Q: One tryptophan stands out at this site, a broad aromatic surface on a loop of the target, with acidic and greasy helix residues nearby. The target is a zinc-ribbon domain-containing protein, and the binder is a nanobody, a single antibody domain that grips with three loops, CDR1 to CDR3. Both are numbered straight along the chains given here.
Target: MSYRPIISNVEEASNNEKDGLYEFIFYLADGTECRTFYNRYPEWKMTNITRLQKTPCPVCRKDFICRCMESFRDNLQQQVIDNEWLEKAIVK
Starting nanobody: QVQLQESGGGLVQAGGSLRLSCAASGNTSYVLEMGWYRQAPGKEREFVAGIFLKVTDYADSVKGRFTISRDNAKNTVYLQMNSLKPEDTAVYYCAAKRLFAKEPYWGQGTQVTVSS

Predicted structure:
């Protein structure tokens, strides 16, 4: 049985435009929140993802630090591409 | 589907100035990165200037002479070219890129010819 994350919203959390470093909060449909880290240079790429400890992990169900969301990096990135989530967050 | 249309090219004497425009149309709401490239006969297309939001970048060969700017209301990017040199002679192409696209959208190009 596999977990399937669904992004419901993305907000920009911080940026360093000069160095091309961006942070976003991904809000998932199940209430999970993740902080994601992006480099713009040399090309836009997600470099890290961590789950915020506001709710238990939807995979391991632990309410403390875990790395389960790292396994879904590529899935979440594809949703970002398909729905232009970063663009929407940036222009807001 | 983004369409790009360049204008403002032409013939100019060395030391002169030109201003290129690139109007974007179609699905432009989230096209955040735009820029200019150029290609001289027998050479590879090379980067000239880029703009992402308000951040600009320039090829070393044009720094201090060229200025890129963007009018978001018109979805138009400009390249102000001052102190033109014969080596600036090329077809200038507008480019627009979605954040994660592998390939930019390209305009058809506008010829800039700088005579001595």
């Amino acid at each position: 049985m596999s977990y399937r994350p669904i992004i419901s919203n993305v907000e920009e959390a911080s940026n360093n435009e000069k160095d091309g470093l961006y942070e976003f909060i991904f809000y998932l449909a199940d209430g999970t929140e993740c902080r994601t880290f992006y480099n713009r240079y040399p090309e836009w790429k997600m470099t890290n993802i961590t789950r915020l400890q506001k709710t238990p992990c939807p995979v391991c169900r632990k309410d403390f630090i875990c790395r389960c969301m790292e396994s879904f990096r590529d899935n979440l990135q594809q949703q970002v591409i398909d729905n232009e989530w970063l663009e929407k967050a940036i222009v807001k | 589907q983004v369409q790009l249309q360049e204008s403002g090219g032409g013939l100019v004497q060395a030391g002169g100035s030109l201003r290129l425009s690139c109007a974007a149309s179609g699905n432009t709401s989230y096209v955040l990165e735009m820029g200019w490239y150029r290609q001289a006969p027998g050479k590879e297309r090379e980067f000239v200037a880029g703009i992402f939001l308000k951040v600009t970048d320039y090829a070393d060969s044009v720094k201090g002479r060229f200025t890129i700017s963007r009018d978001n209301a018109k979805n138009t990017v400009y390249l102000q070219m001052n102190s033109l040199k014969p080596e600036d002679t090329a077809v200038y192409y507008c480019a627009a890129k979605r954040l994660f696209a592998k390939e930019p959208y390209w305009g058809q190009g506008t010829q800039v010819t700088v005579s001595s």
What holds them together at the outset?

A: In the starting model, the nanobody's F100 in CDR3 fills a pocket lined by the target's Y38, W44, Q77, V80, I81 and L86. That tryptophan, W44, also meets L99 of CDR3 and F52 of CDR2. Charge pairs flank this core: the binder's E33 with the target's R40, and the binder's R98 with the target's E84. In CDR1, Y30 and L32 lie along the target's last helix. Every structure and every effect discussed here is computed, inferred by comparing the interface scores a structure prediction model gives, and none is measured.

Q: Does the triple mutation Y30R, F52H and V55L raise binding?

A: It doesn't; the prediction is a large loss, and the template stays as it is. Y30 in CDR1 touches the target's E84, E87, K88 and V91, F52 in CDR2 covers R40 and W44, and V55 in CDR2 meets E17. With all three changed, the model no longer settles on a dependable placement, so there are no new contacts to read. Swapping two aromatic side chains for polar ones may weaken the greasy contacts, but the round can't say which mutation matters most.

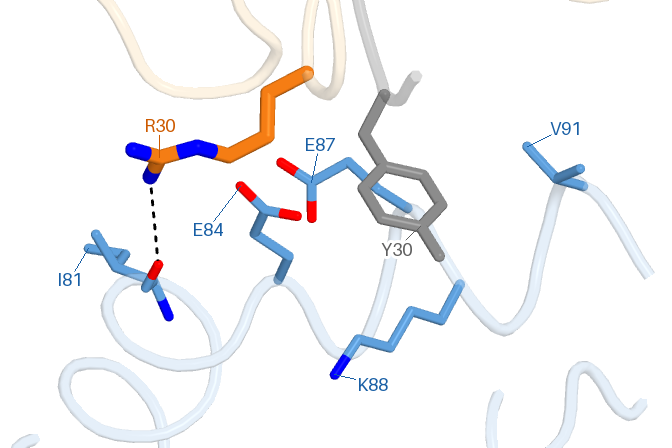
Close-up of Y30R near the target's I81, E84, E87, K88 and V91, with the old side chain in gray, the new one in orange and the target's residues in blue. Dashes in these pictures mark polar contacts in a single prediction; some don't hold up in repeat predictions, and the text doesn't count them.

Q: Is the effect of L53V on predicted affinity positive, negative or null?

A: Positive, by a plain margin, so V53 joins the template. L53 sits in CDR2 and rests against the target's I90. The shorter valine only grazes I90, so the contacts don't explain the gain. What the round does show is that this spot tolerates a smaller greasy side chain.

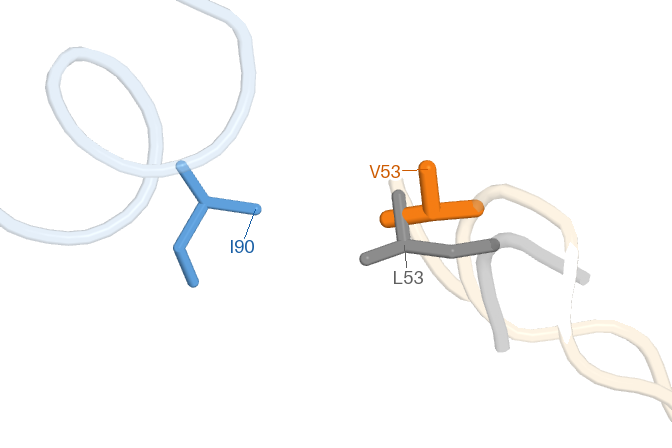
Close-up of L53V beside the target's I90.

Q: With V53 in place, does R98I damage binding to the target?

A: It does; predicted binding suffers badly, and R98 stays. This CDR3 arginine forms a salt bridge with the target's E84. Isoleucine carries no charge, so it can't form that bridge, and the model loses its confident placement of the nanobody. Since this is the only mutation, the loss belongs to it, and the missing positive charge is the likely reason.

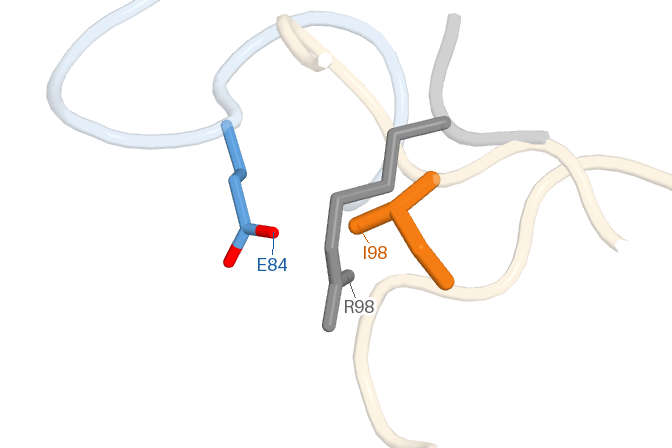
Close-up of R98I beside the target's E84, with the variant laid onto the earlier design's pose.

Q: Does L32M raise binding?

A: It doesn't; it is predicted to lower it, plainly though not drastically, and L32 stays. L32 in CDR1 touches the target's E87 and I90. Methionine keeps both and adds V91, yet the salt bridge between the binder's R98 and the target's E84 disappears from the model. Losing that charge pair probably costs more than one extra greasy contact returns.

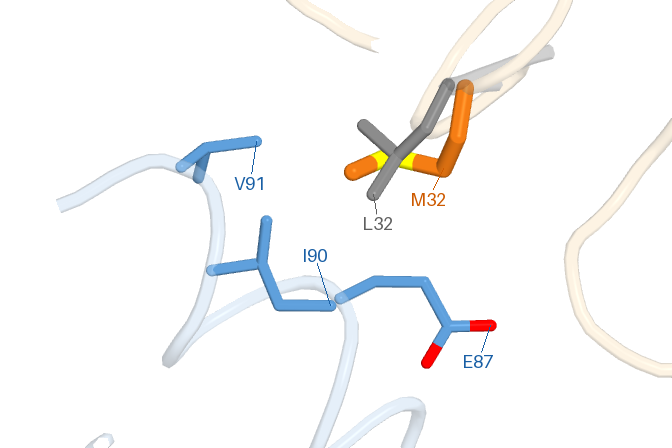
Close-up of L32M with the target's E87, I90 and V91.

Q: Is the effect of F52D on predicted affinity positive, negative or null?

A: Negative, and large, so the template keeps F52. In CDR2, F52 lies against the target's R40 and W44. Aspartate's negative charge might seem to suit R40, but the model finds no reliable placement for the variant. A small charged group is a poor substitute for an aromatic ring beside a tryptophan, which probably outweighs any attraction to the arginine.

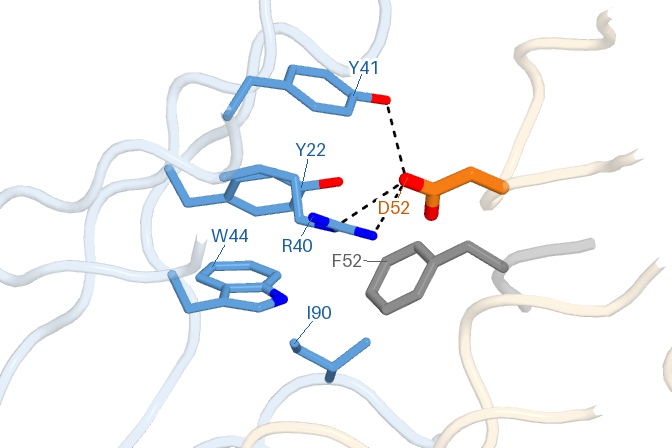
Close-up of F52D near the target's Y22, R40, Y41, W44 and I90.

Q: Does combining Y30W, F52E and V55K damage binding?

A: It does; the predicted loss is large, and none of the three is kept. Y30 covers the target's E84, E87, K88 and V91, F52 covers R40 and W44, and V55 now only grazes E17. Once more the model can't place the nanobody with confidence. Glutamate at 52 repeats the problem of an acid replacing an aromatic ring, which may contribute, but the shares of W30 and K55 can't be separated.

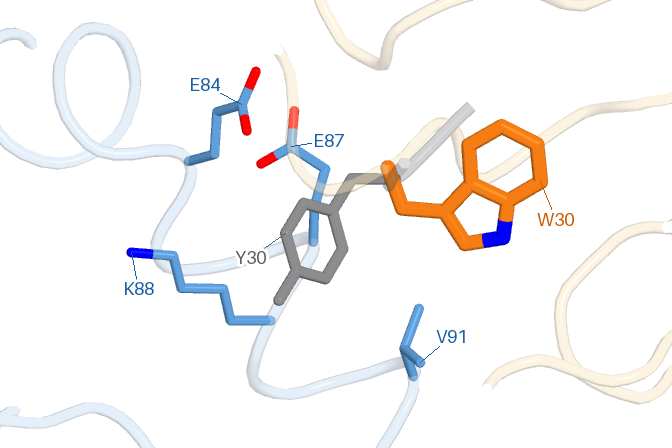
Close-up of Y30W near the target's E84, E87, K88 and V91.

Q: Do Y30I, V55R and R98K together raise binding?

A: They do, by a plain predicted margin, and all three enter the template. In CDR1, I30 gives up the contact with the target's V91 but still lies against E87 and K88, and its backbone hydrogen-bonds to E84. Next to it, S29 gains a hydrogen bond to E84 as well. In CDR3, K98 keeps the positive charge and bridges both E84 and E87. R55 in CDR2 only brushes E17 and K18. The richer pairing with the target's acids is a plausible reason, though the gain belongs to the set.

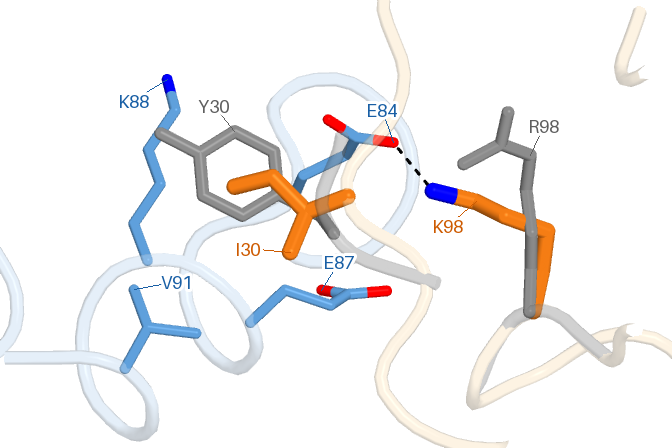
Close-up of Y30I and R98K with the target's E84, E87, K88 and V91.

Q: Is the combined effect of S29Y, R55M and F100I positive, negative or null?

A: Negative, to a plain degree in the prediction, so the template is unchanged. Y29 reaches the target's K88 and keeps a bond to E84, now through its backbone, while M55 makes fuller contact with E17. In the CDR3 pocket, I100 holds Q77, I81 and L86 but gives up Y38, W44 and V80. Isoleucine is smaller than phenylalanine and has no ring, so a less filled pocket is a likely cost, though the round doesn't isolate it.

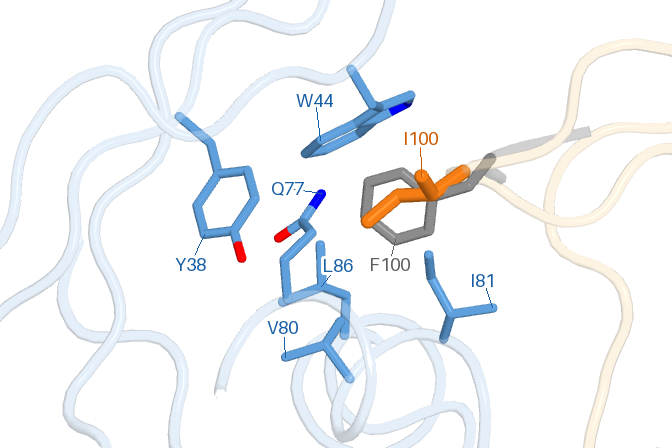
Close-up of F100I with the target's Y38, W44, Q77, V80, I81 and L86.

Q: Does pairing I30R with F100Y damage binding?

A: It does; the predicted drop is large, and I30 and F100 remain. R30 forms a salt bridge with the target's E84, but K98 loses its own bridge to that residue, so one pairing replaces another. R55 also picks up a bridge to the target's E12. In the pocket, Y100 touches only I81 and L86. Tyrosine's hydroxyl is polar and may sit poorly among greasy neighbors, but the two mutations can't be untangled.

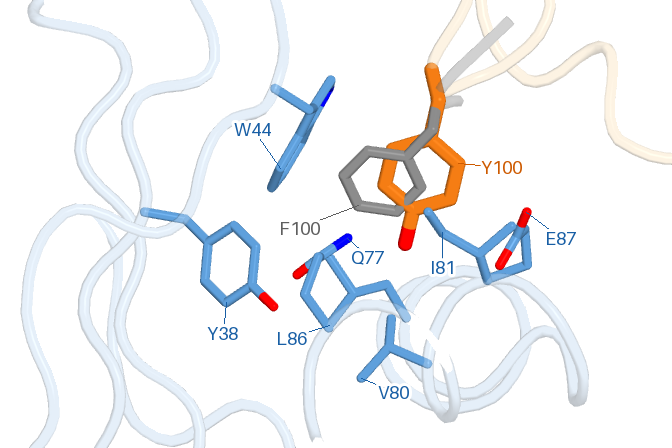
Close-up of F100Y with the target's Y38, W44, Q77, V80, I81, L86 and E87.

Q: Does the set I30L, L32F and L99I raise binding?

A: It doesn't; it is predicted to lower it a great deal, and the template holds. I99 in CDR3 keeps its contacts with the target's W44, L86 and E87 and adds a backbone hydrogen bond to E87. The trouble shows in CDR1, where L30 and F32 both end up without lasting contact with the target. F32 is bulkier than leucine and may not fit the same space, but L30 changes alongside it.

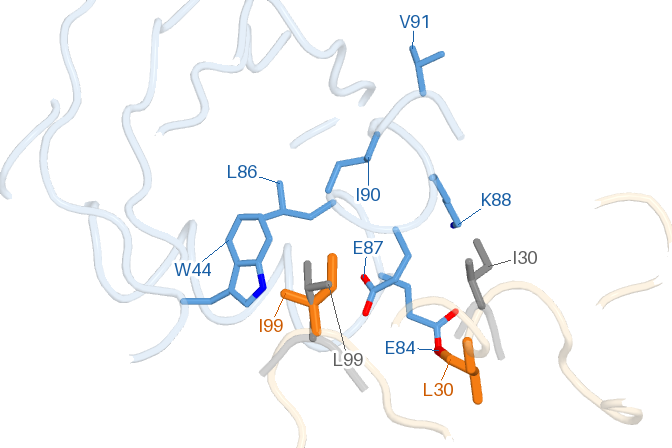
Close-up of L99I and I30L with the target's W44, E84, L86, E87, K88, I90 and V91.

Q: Is the effect of S29T with L32F positive, negative or null?

A: Negative, with another large predicted loss, so S29 and L32 stay. T29 merely skims the target's E84, where S29 has a hydrogen bond. F32 leaves E87 and I90, and I30 drops E87 and K88. The binder's V31 turns up against E87 and V91 instead, so the whole loop seems to have shifted. Phenylalanine's size is one possible cause, with threonine's share unknown.

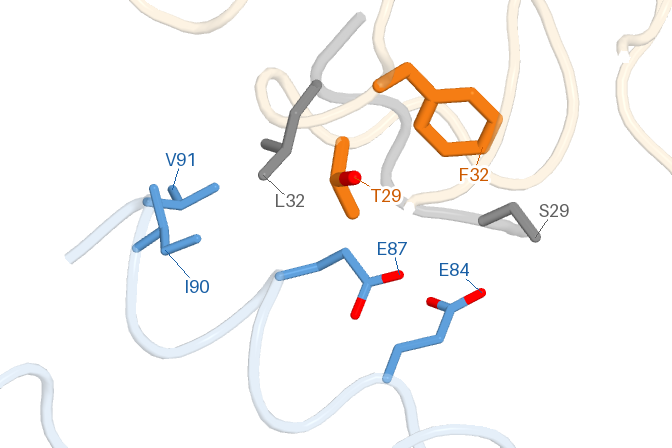
Close-up of L32F and S29T with the target's E84, E87, I90 and V91.

Q: Do L32F, F52Y and V53L together damage binding?

A: They do; predicted binding falls far, and the template is kept. L53 gains contact with the target's Y22 and I90, and R55 gains a hydrogen bond to Y41. Against that, F32 has no steady partner, Y52 loses W44 and just skims R40, and both S29 and I30 lose CDR1 contacts. The added greasy contact at 53 evidently doesn't make up for the rest, though no single mutation can be blamed.

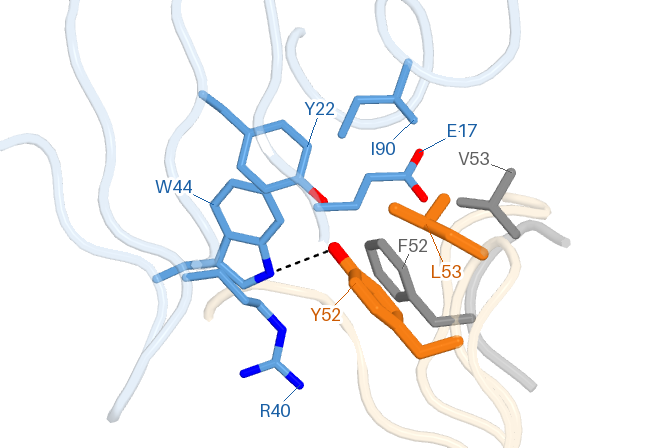
Close-up of F52Y and V53L with the target's E17, Y22, R40, W44 and I90.

Q: Does I30F with R55V raise binding?

A: It doesn't; the prediction is a plain decrease, and I30 and R55 stay. F30 touches more of the target than I30 does, covering E84, E87, K88 and V91. But the backbone hydrogen bond from position 30 to E84 goes, as does the one from S29, while V55 only grazes E17. Wider greasy coverage may not repay those lost polar bonds, though V55 could also play a part.

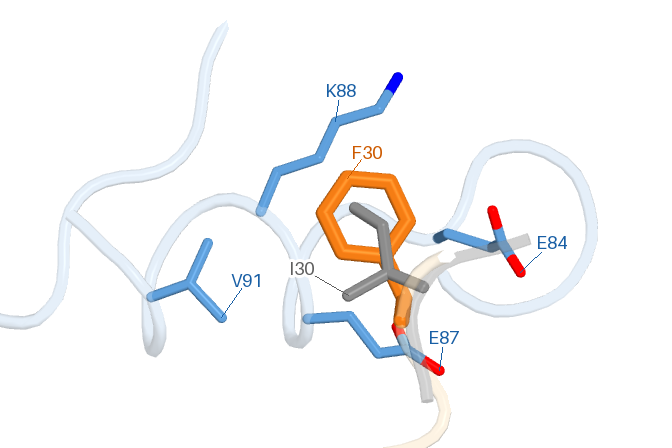
Close-up of I30F with the target's E84, E87, K88 and V91.

Q: Is the effect of R55M, L99Y and F100I positive, negative or null?

A: Negative, and the predicted loss is large, so none is carried forward. L99 touches the target's W44, L86 and E87, and F100 fills the pocket beside it. With both changed, plus M55, the model offers no trustworthy placement. Altering two neighboring core residues at once could well upset the fit, but the contacts can't show which one does so.

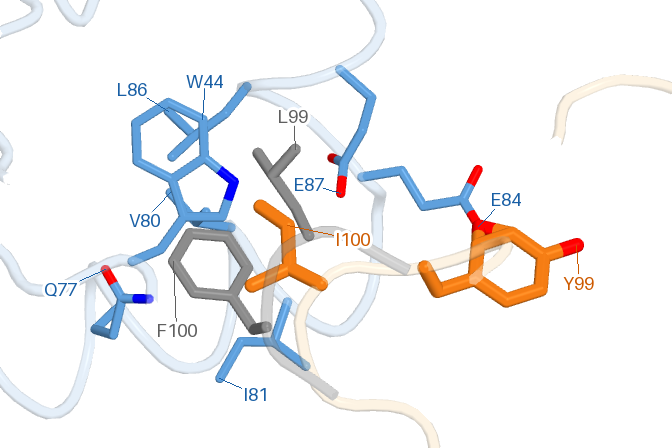
Close-up of F100I and L99Y with the target's W44, Q77, V80, I81, E84, L86 and E87.

Q: Does F52L, made alone, damage binding?

A: It does; predicted binding suffers plainly, and F52 stays. L52 keeps the target's R40 but loses W44. Elsewhere, L32 lets go of E87 and I90, and K98 loses its bridge to E84, while E33 gains a hydrogen bond to W44 and R55 a bridge to E12. Leucine is greasy but not aromatic, which suggests that the ring itself matters beside W44.

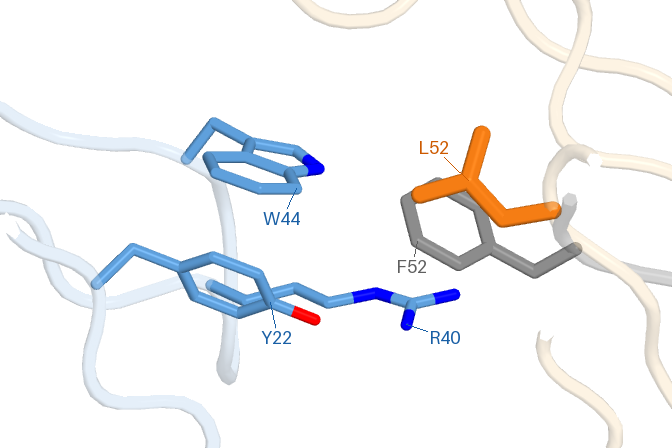
Close-up of F52L with the target's Y22, R40 and W44.

Q: Do S29G and R55T together raise binding?

A: They do, by a plain predicted margin, and both join the template. G29 has no side chain to hydrogen-bond with, so it only skims the target's E84. T55 does more than R55: it rests against E17 and hydrogen-bonds to it. That new polar contact may outweigh the one lost at 29, but the pair is scored as a unit.

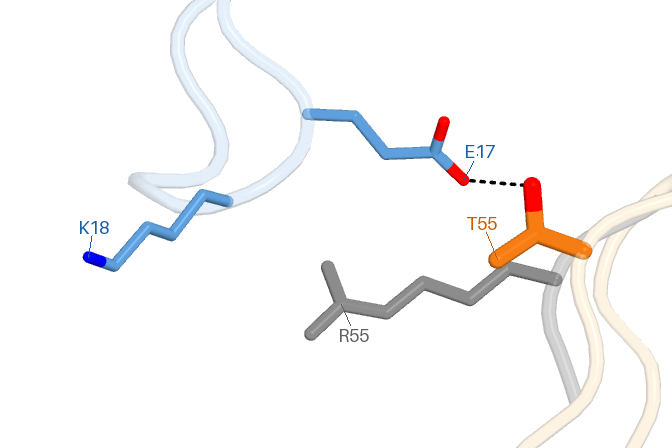
Close-up of R55T with the target's E17 and K18.

Q: Is the effect of I30V, L32E and F52L positive, negative or null?

A: Negative, by a large predicted margin, so the template stands. All three positions contribute contacts: I30 to the target's E84, E87 and K88, L32 to E87 and I90, and F52 to R40 and W44. The variant has no dependable placement. E32 would bring a negative charge toward the acidic E87, a likely source of repulsion, but the other two mutations may add to the loss.

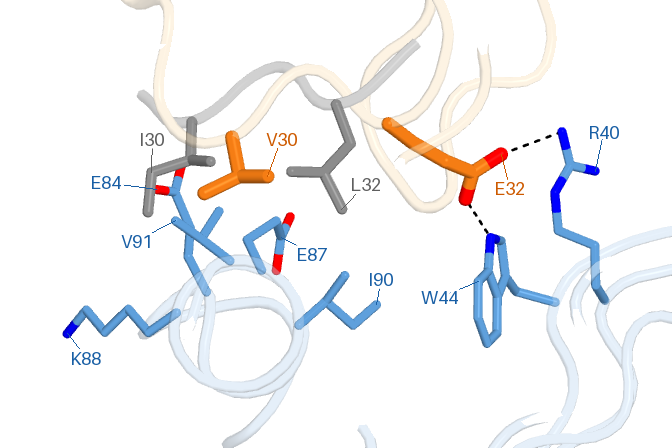
Close-up of I30V and L32E with the target's R40, W44, E84, E87, K88, I90 and V91.

Q: Does G29D damage binding?

A: It does; the model predicts a plain loss, and G29 stays. Aspartate puts a negative charge close to the target's E84, which is also negative. K98 gains a second bridge, to E87, yet the outcome is still worse. Repulsion between like charges is the simplest reading, and no other mutation confuses it.

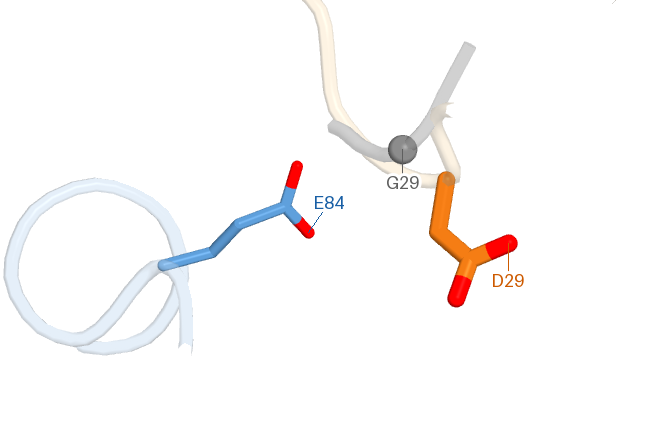
Close-up of G29D beside the target's E84.

Q: Does the set L32K, L99V and F100Y raise binding?

A: It doesn't; it is predicted to lower it sharply, and the template is unchanged. L32, L99 and F100 together cover much of the greasy surface, from the target's I90 to W44 and the pocket around I81. The model can't place the variant reliably. Adding a charge at 32 and a hydroxyl at 100 probably suits that surface poorly, though the share of each is unknown.

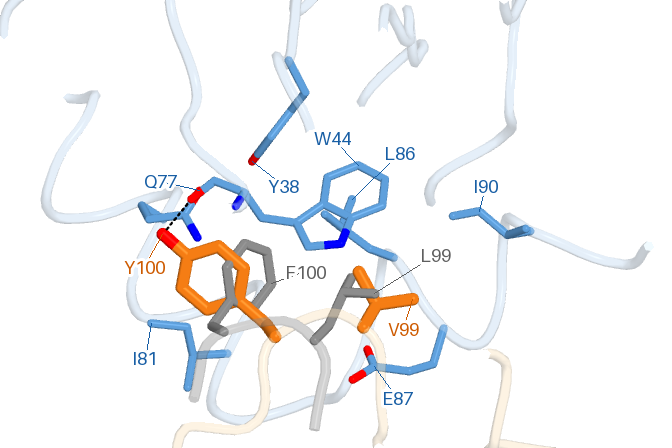
Close-up of F100Y and L99V with the target's Y38, W44, Q77, I81, L86, E87 and I90.

Q: Which design comes out best overall?

A: It is the template that holds G29, I30, V53, T55 and K98, predicted to be far better than the start, with a confidently modelled interface.
Final nanobody: QVQLQESGGGLVQAGGSLRLSCAASGNTGIVLEMGWYRQAPGKEREFVAGIFVKTTDYADSVKGRFTISRDNAKNTVYLQMNSLKPEDTAVYYCAAKKLFAKEPYWGQGTQVTVSS

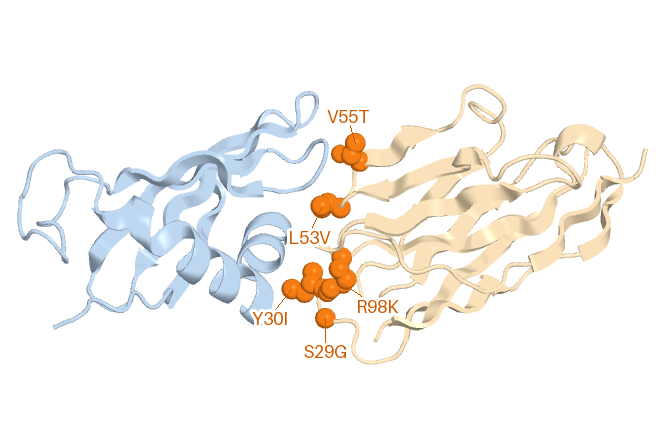
The whole final complex, with the target in pale blue, the binder in pale orange and the side chains that differ from the start as orange spheres.

Q: So what does this target want from a binder?

A: The predictions favor an aromatic, greasy core with charges placed at its edge. Position 52 wants phenylalanine against the target's W44 and R40: aspartate and leucine each fail alone, and histidine, glutamate and tyrosine fail in company. Position 100 also favors phenylalanine in its pocket, though isoleucine and tyrosine are only tried within sets. Leucine serves best at 32, where methionine alone is worse and phenylalanine, glutamate and lysine appear only in losing sets. Leucine at 99 is likewise never beaten, but never tested alone.

Near the target's E84 and E87, position 98 needs a positive charge: arginine and lysine both work, and isoleucine doesn't. Avoid an acid at 29, where glycine sits in the best design. Isoleucine at 30 pairs greasy contact with a backbone hydrogen bond, and every replacement tried there sits in a losing set. Threonine at 55 suits E17, with the caveat that it arrives together with G29. Valine at 53 is favored although its contact is slight, so more contact isn't always better. E33, facing R40, is never varied, so keeping it is a sensible default rather than a tested lesson.